# Shaping an antibody interface with 3-dehydroquinate dehydratase

The target was 3-dehydroquinate dehydratase from the FCB group: MSDIAVFNGPNLASLGIREPAIYGNTSSVELESKLKQWCVQAGFGVVFGQYDSEGQLVAAVNKASLNCEALIINPGGLSHTSVAVLDAMRAFKGPVVEIHISQIHTREPYRHRMLTAGGAGVVVSGAGIYGYFSAIDIVRELLRR

The starting antibody Fv, with its heavy chain (HC) and light chain (LC) each numbered sequentially: VH: QVQLQESGAEVMKPGASVKISCKATGYPLAEYNVEWMKQRPGGGLEYIGEIDPESGSTYYNEKFKGKATFTADTSSNTAYMQLSSLTSEDSAVYYCARGRPDRAYWGQGTTLTVSS VL: DIELTQSPATLSVTPGDSVSLSCRASQSVDFKLHWYQQKSHEPPRLLIKYADTLMSGIPSRFSGSGSGTDFTLSINSVETEDFGMYFCGQKHGNLITFGGGTKLEIK

Modelled complex:
Amino acid sequence: MSDIAVFNGPNLASLGIREPAIYGNTSSVELESKLKQWCVQAGFGVVFGQYDSEGQLVAAVNKASLNCEALIINPGGLSHTSVAVLDAMRAFKGPVVEIHISQIHTREPYRHRMLTAGGAGVVVSGAGIYGYFSAIDIVRELLRR
Amino acid sequence: QVQLQESGAEVMKPGASVKISCKATGYPLAEYNVEWMKQRPGGGLEYIGEIDPESGSTYYNEKFKGKATFTADTSSNTAYMQLSSLTSEDSAVYYCARGRPDRAYWGQGTTLTVSS
Amino acid sequence: DIELTQSPATLSVTPGDSVSLSCRASQSVDFKLHWYQQKSHEPPRLLIKYADTLMSGIPSRFSGSGSGTDFTLSINSVETEDFGMYFCGQKHGNLITFGGGTKLEIK
């Protein structure tokens, strides 16, 4: 009843190593630990997942629609290309928040088209890893409505 | 139609172990977590914990660590709870439930009586 | 662990009366408080989720209110099928806890 799914798409397992000027130095393991602590403070359980393929991410989103109250998703590069992820997000029963660590509109023009954003009620971009924490607060408000 | 069917009532002696089954019909067990609850006479409900049948991942209420052990067999669509080292304090009705999204499907309950 | 305290332990009423059942949490559960009905020899049935959201198929005479630590289940014009046990429940992290229950019985 009170679990939030927090899923990362491809190439986010190397947080803290990959392009630290863009993504910062926080590892995926550190992110998961901090999210669990934040969710405990807010009274939510969390289902955290890192998925390196489109198919894995789609399957995870579909399972979370059966088992979680809300979805927080960073689709990574799939945000700009994947109808399959978009369709899974649209089928999700509950609030969906899409996040990007970087401010997408300061990056390459081909990133400005966020195809999967059509499946989210809220998009948070450019807040670094705080985007995940602010998304927890957003989900809390969306679940009340 | 979704249904959870538990194994029948058990009468056990102190110190024994028992295994309660919860068979799912109408849906694949692997898709949903299975929760387990204890209800003593007088009506109080206690959460024992849960299992993800697909991964085998479990969570146990600290009160029941060492007492309860969960397993699942997705090929038979059945979840199990084993209770060990039984005492009279274990006498209760035990429920399995499909925990999410709304815990709408419960087993019929398994009555366990532990007496010497 | 979050403790839930229900009061009263027993309510004796005549069909047609309106009643309120109380659930108090030892610390804030925000809006994440749920209400269950249990009739004799049956498993619990979810009535209301998230303090005030009525489940599908539950009569509109049931309603819920509250947030934080103090919650109320109200039954407007009790019917004979409403007699039984009522529990509040909540999930904090991975742990679910329940109140001790309120028995609604015929006077």

All structures and binding effects described here were predicted by a model, and none was measured in an experiment.

## Salt bridges and the LC CDR2 loop

The first design carried LC Asp30Thr, and its predicted affinity was lower than that of the starting Fv. The aspartate had formed a salt bridge with target Arg140, which neutral threonine could not reproduce. Losing that pair was a plausible cause, although the mutant's position on the target was uncertain.

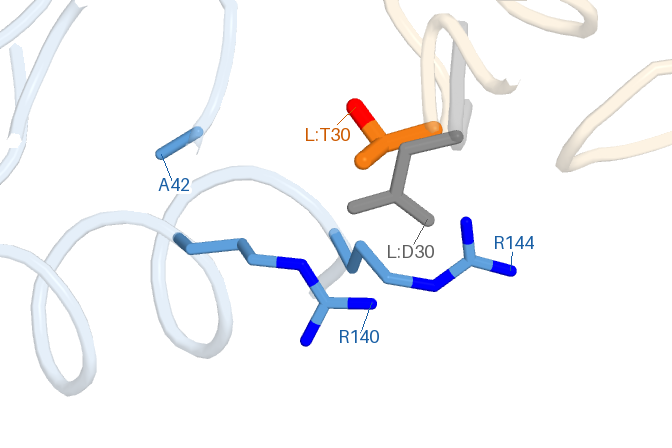
LC Asp30Thr is overlaid on the earlier pose, with the old side chain gray, the new one orange, and target Ala42, Arg140 and Arg144 blue. The close-ups each come from a single predicted structure, whose polar contacts are dashed; only those that persist from model to model count as bonds in the text.

With LC Tyr50Arg, predicted affinity decreased sharply. This CDR2 tyrosine had hydrogen-bonded to target Glu69 and to the backbone of target Met1. Arginine might have seemed a natural partner for the glutamate, but no reliable binding arrangement emerged, suggesting that an opposite charge could not make up for the ring and its hydroxyl.

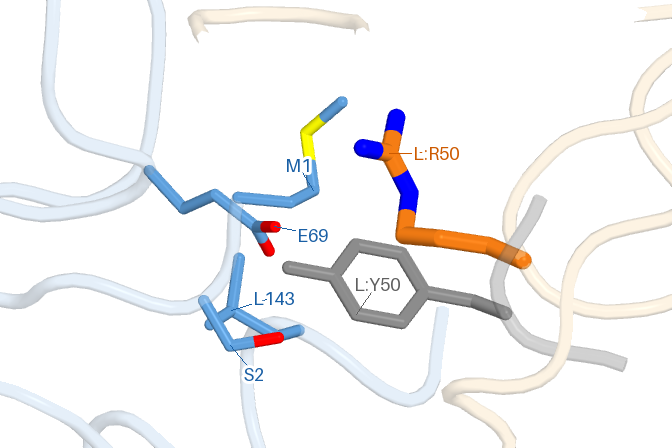
LC Tyr50Arg is shown with target Met1, Ser2, Glu69 and Leu143.

HC Glu54Asp lowered predicted affinity. The glutamate, in CDR2, had made a salt bridge with target Lys63. Aspartate kept the charge on a side chain shorter by one methylene group, so reach may have mattered, though the new complex was too uncertain to confirm this.

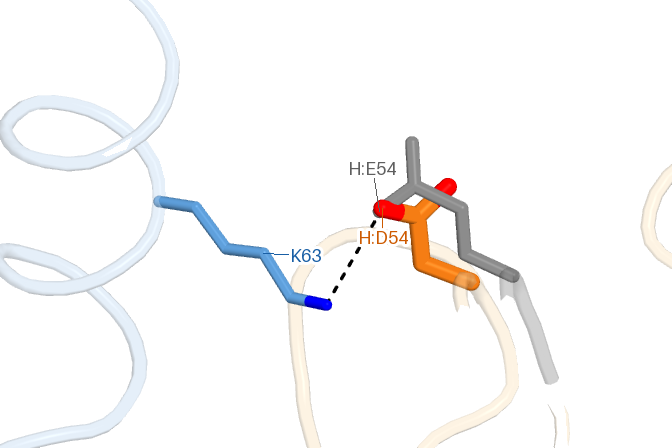
HC Glu54Asp is shown beside target Lys63.

Predicted affinity was much lower for LC Tyr50Leu. Leucine offered hydrophobic bulk but no side-chain group to replace the hydrogen bonds to target Met1 and Glu69, and the design could not be placed with confidence. Together with the arginine result, this suggested a need for tyrosine's flat shape, its hydroxyl, or both. The starting Fv remained the running best.

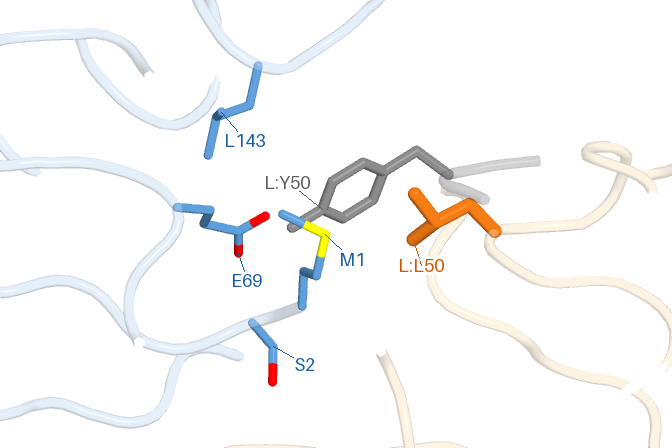
LC Tyr50Leu appears with target Met1, Ser2, Glu69 and Leu143.

## The HC loops around target Asn67

HC Asn33Tyr increased predicted affinity and became the running best. The CDR1 asparagine had only grazed target Asn67, whereas tyrosine lay against target Met1 and Asn67 and made a backbone hydrogen bond to the latter. Elsewhere, HC Glu50 gained a hydrogen bond to the backbone of target Met1, and LC Gly93 formed a backbone-to-backbone hydrogen bond with target Gly43. The larger side chain probably filled unused space and helped both chains settle against the target.

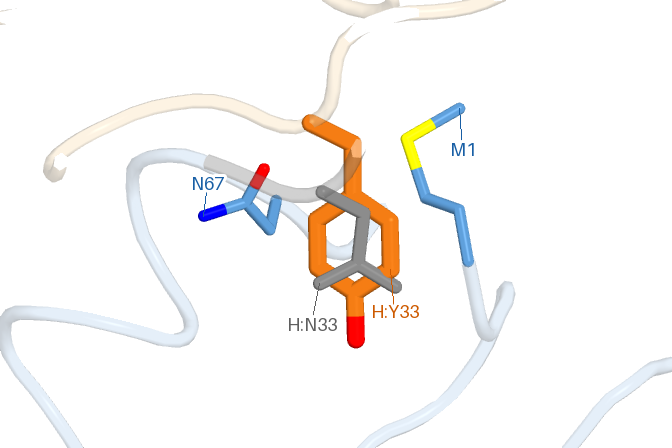
HC Asn33Tyr is shown with target Met1 and Asn67.

Adding HC Arg100Asp produced a large increase in predicted affinity, and this mutation was also carried forward. The CDR3 arginine had looked useful: it touched target Met1 and the stretch from Leu66 to Glu69, with a hydrogen bond to the Asn67 backbone and a salt bridge to Glu69. Aspartate merely brushed target Leu66. However, neighbouring HC Pro101 now rested against target Asn67, Cys68 and Glu69, and HC Asp102 no longer sat close to the like charge of target Glu69. Removing the long arginine apparently let the loop fit better, so a residue rich in contacts may still have been in its neighbours' way.

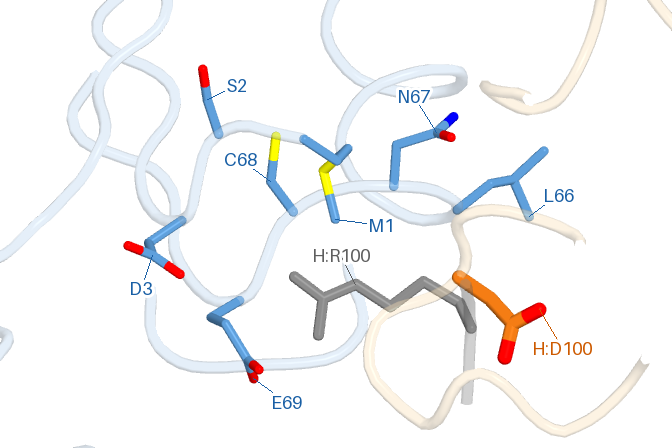
HC Arg100Asp is shown with target Met1 to Asp3 and Leu66 to Glu69.

## The CDR1 loops of both chains

LC Lys32Tyr left predicted affinity far below that of the new running best. Lysine had hydrogen-bonded to the backbone of target Gly43 and leaned on target Phe44. Tyrosine touched target Met1, Phe44 and Leu143 but lacked that bond. HC Tyr33 also lost its contact with target Met1, HC Glu50 lost its bond to that residue and came near the like charge of target Asp3, and LC Phe31 parted from target Arg140. Accommodating the ring seemed to disturb the wider interface.

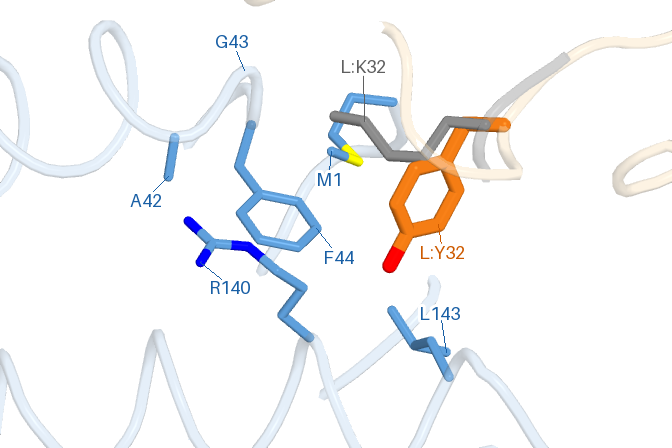
LC Lys32Tyr is drawn among target Met1, Gly43, Phe44, Arg140 and Leu143.

For HC Tyr33Asn + LC His92Thr, predicted affinity decreased steeply. The pair removed the tyrosine ring from target Met1 and the CDR3 histidine from target Gly43, and no dependable structure resulted. Undoing the earlier gain at HC position 33 probably contributed, but the threonine's share could not be separated.

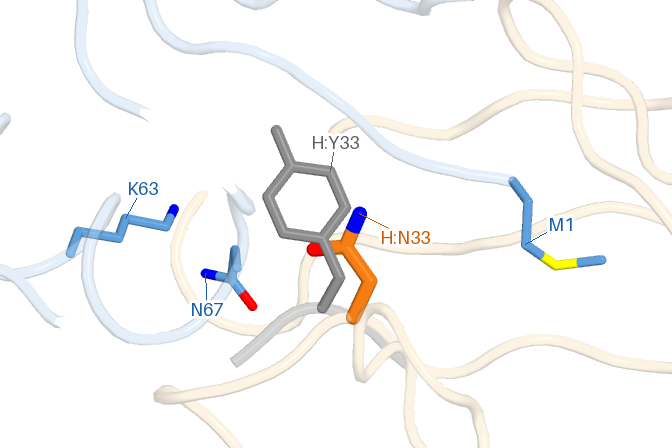
HC Tyr33Asn is shown with target Met1, Lys63 and Asn67.

A large decrease in predicted affinity followed LC Phe31Gln. Phenylalanine had rested on target Arg140, Leu143 and Arg144, a helical surface where leucine and the long arginine side chains could support a flat ring. Flexible, polar glutamine was presumably a poor substitute, although its own contacts could not be established.

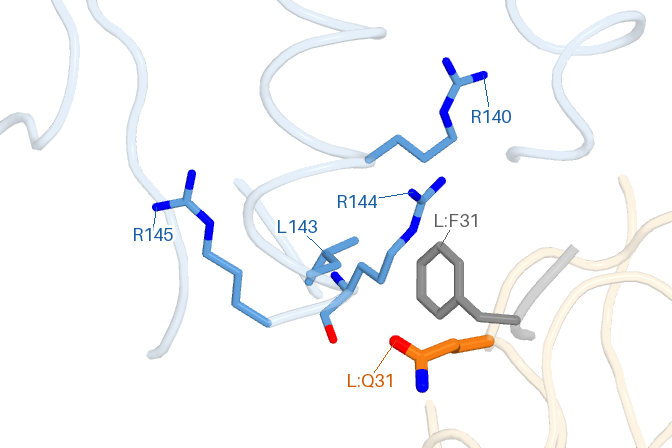
LC Phe31Gln is overlaid on the earlier pose beside target Arg140, Leu143, Arg144 and Arg145.

## The loops facing the target's chain ends

Predicted affinity was lower with HC Gly99Val. This CDR3 glycine had made only glancing contact with target Met1 and Asn67. Valine pressed against Met1, but HC Pro101 lost contact with target Cys68, as did LC Tyr50 with target Leu143. The branched side chain may have crowded or constrained the loop, making a local contact at the expense of others.

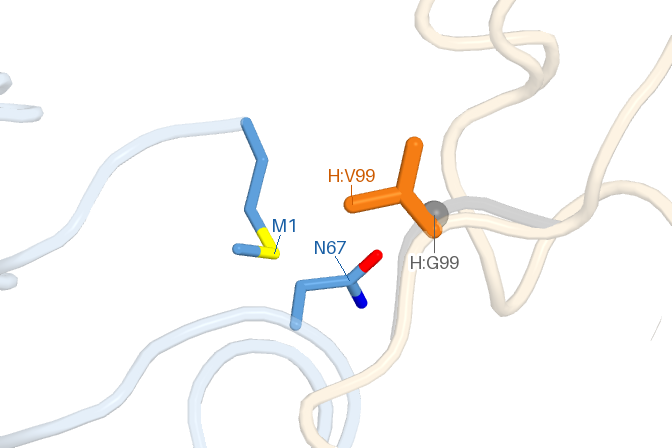
HC Gly99Val appears with target Met1 and Asn67.

LC Asn94Leu left predicted affinity essentially unchanged and was not kept. The CDR3 asparagine had skimmed target Met1, Ser2 and Gly45, while leucine sat more firmly against Ser2. A small polar serine probably offered a hydrophobic side chain little to gain.

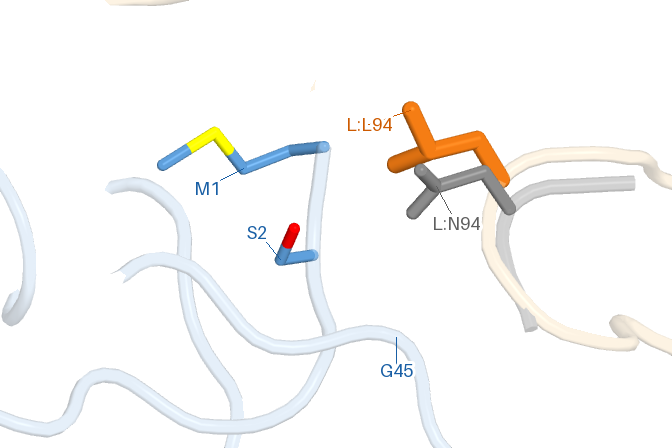
LC Asn94Leu is shown with target Met1, Ser2 and Gly45.

LC Tyr50Gly greatly decreased predicted affinity. In the running best, the tyrosine hydrogen-bonded to target Glu69 and lay against target Leu143; glycine made only a faint contact with target Arg145. HC Pro101 also separated from target Cys68, and LC Phe31 from target Arg140. Charged, aliphatic and minimal replacements had all fared poorly, consistent with tyrosine supplying both packing and a polar bond.

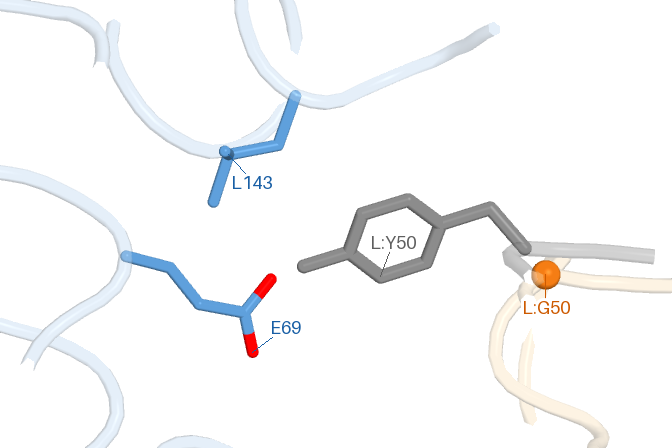
LC Tyr50Gly is shown with target Glu69 and Leu143.

The design with LC Phe31Trp + LC His92Tyr had lower predicted affinity. Tryptophan kept the contacts with target Arg140, Leu143 and Arg144 and extended to Arg145. The new tyrosine stayed against target Gly43 and added a hydrogen bond to the backbone of target Gln41. Meanwhile, LC Tyr50 exchanged target Leu143 for Arg145, and HC Pro101 lost target Cys68. The larger rings may have displaced better contacts than they added, but neither mutation was tested alone.

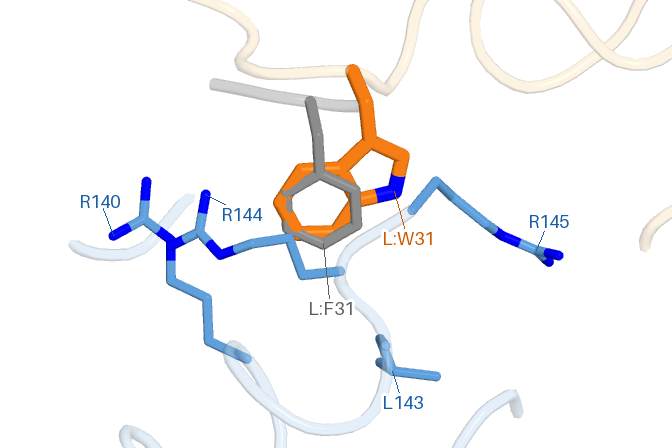
LC Phe31Trp is drawn with target Arg140, Leu143, Arg144 and Arg145.

Predicted affinity was far lower after HC Tyr33Leu + LC Phe31Leu. The aromatic rings against target Met1 and the target's Arg140 to Arg144 helical patch were both removed, and the binding geometry became uncertain. Hydrophobic character alone appeared insufficient at one or both positions.

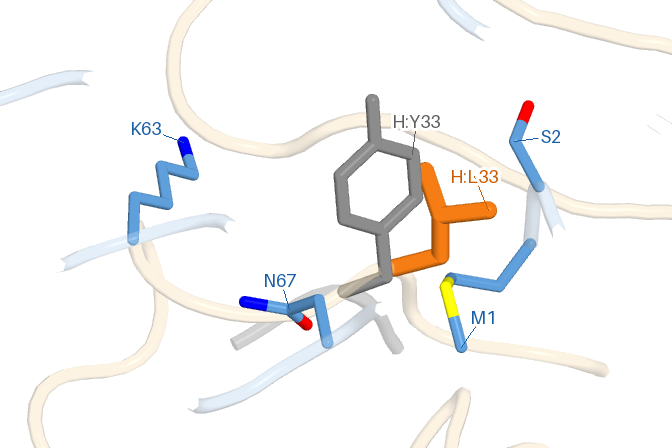
HC Tyr33Leu is overlaid on the earlier pose near target Met1, Ser2, Lys63 and Asn67.

## The LC loops around target Gly43

Combining LC Lys91Gly + LC Gly93Asn decreased predicted affinity by a wide margin. The lysine had made a salt bridge with target Asp3 and a hydrogen bond to the backbone of target Met1, while LC Gly93 had bonded backbone to backbone with target Gly43. No trustworthy placement was found for the mutant. Losing the lysine's charge, crowding the close backbone approach, or both could have been responsible.

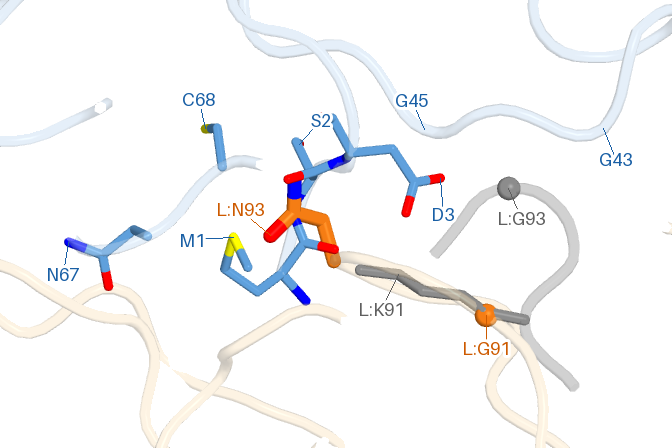
LC Lys91Gly + LC Gly93Asn is overlaid on the earlier pose with target residues including Met1, Asp3 and Gly43.

With LC Phe31Gln + LC Lys32Trp, predicted affinity was lower than in the running best. The antibody adopted a different pose: glutamine lightly touched target Arg90, Ala91 and Lys93, and tryptophan hydrogen-bonded to the backbone of target Phe92. These replaced the contacts with the target's Arg140 helix and Gly43 loop. Because the pose had changed, the milder loss than with LC Phe31Gln alone did not show that tryptophan suited the original site.

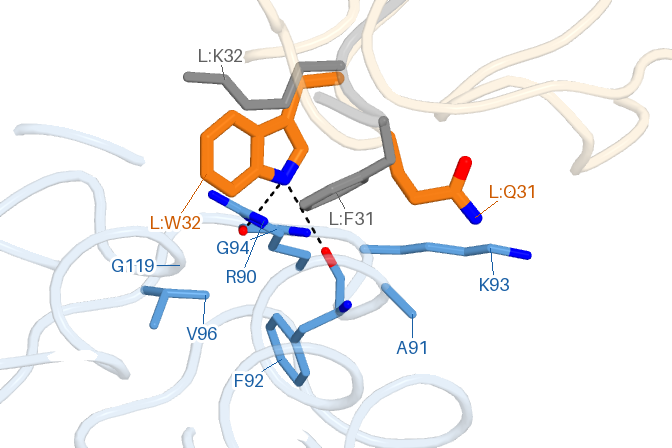
LC Phe31Gln + LC Lys32Trp is shown with the old binder overlaid on the new pose, near target Arg90, Ala91, Phe92 and Lys93.

HC Tyr32Val + LC Lys32Arg gave higher predicted affinity, and both mutations were kept. Valine preserved the tyrosine's contact with target Leu66 using a smaller hydrophobic group. Arginine retained the lysine's contact with target Phe44 and its hydrogen bond to the backbone of target Gly43, and added one to the backbone of target Ala42. HC Pro101 lost contact with target Glu69. Arginine's broad guanidinium group, well suited to bridging neighbouring carbonyls, offered a plausible explanation, but the gain could be credited only to the pair.

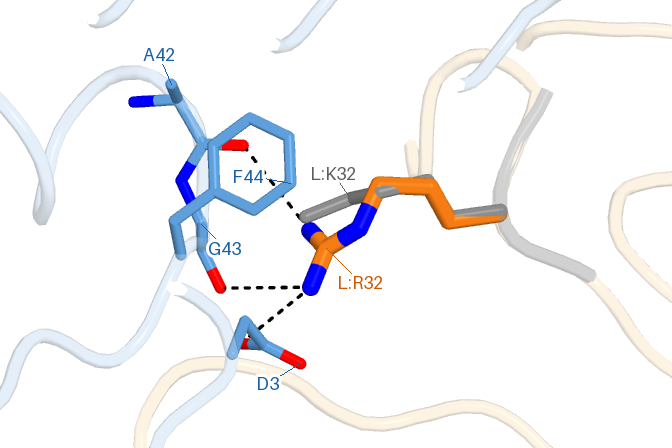
LC Lys32Arg is shown with target Asp3, Ala42, Gly43 and Phe44.

## The interface as a whole

The best design overall carried HC Tyr32Val + HC Asn33Tyr + HC Arg100Asp + LC Lys32Arg. Its predicted affinity was much higher than that of the starting Fv, and its interface was modelled with confidence.

Its sequence was: VH: QVQLQESGAEVMKPGASVKISCKATGYPLAEVYVEWMKQRPGGGLEYIGEIDPESGSTYYNEKFKGKATFTADTSSNTAYMQLSSLTSEDSAVYYCARGDPDRAYWGQGTTLTVSS VL: DIELTQSPATLSVTPGDSVSLSCRASQSVDFRLHWYQQKSHEPPRLLIKYADTLMSGIPSRFSGSGSGTDFTLSINSVETEDFGMYFCGQKHGNLITFGGGTKLEIK

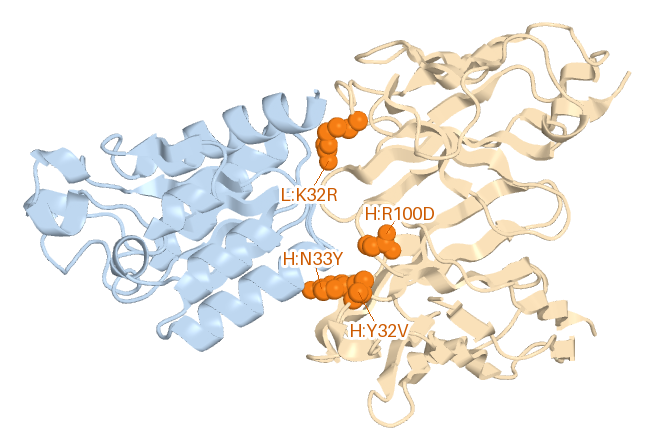
The whole final complex is shown with the target pale blue, the binder pale orange, and side chains that differ from the start as orange spheres.

The predictions favored aromatic side chains at HC Tyr33, by target Met1 and Asn67; at LC Phe31, on target Arg140, Leu143 and Arg144; and at LC Tyr50, by target Glu69 and Leu143. At LC position 32 they favored a long, positive hydrogen-bond donor facing the target backbone around Gly43, with arginine doing best alongside HC Val32 on target Leu66. In HC CDR3, they preferred glycine to valine at 99 and aspartate to arginine at 100, apparently so that HC Pro101 could meet target Asn67 and Cys68.

The favored designs also preserved charge pairs: LC Asp30 with target Arg140, HC Asp52 and Glu54 with target Lys63, and LC Lys91 with target Asp3. Support was most direct for LC Asp30 and HC Glu54, since HC Asp52 was never varied and LC Lys91 changed only together with LC Gly93. The predictions argued against shortening or neutralizing the tested charged side chains, replacing the key rings, and adding bulk that gained a local contact while displacing others across the interface.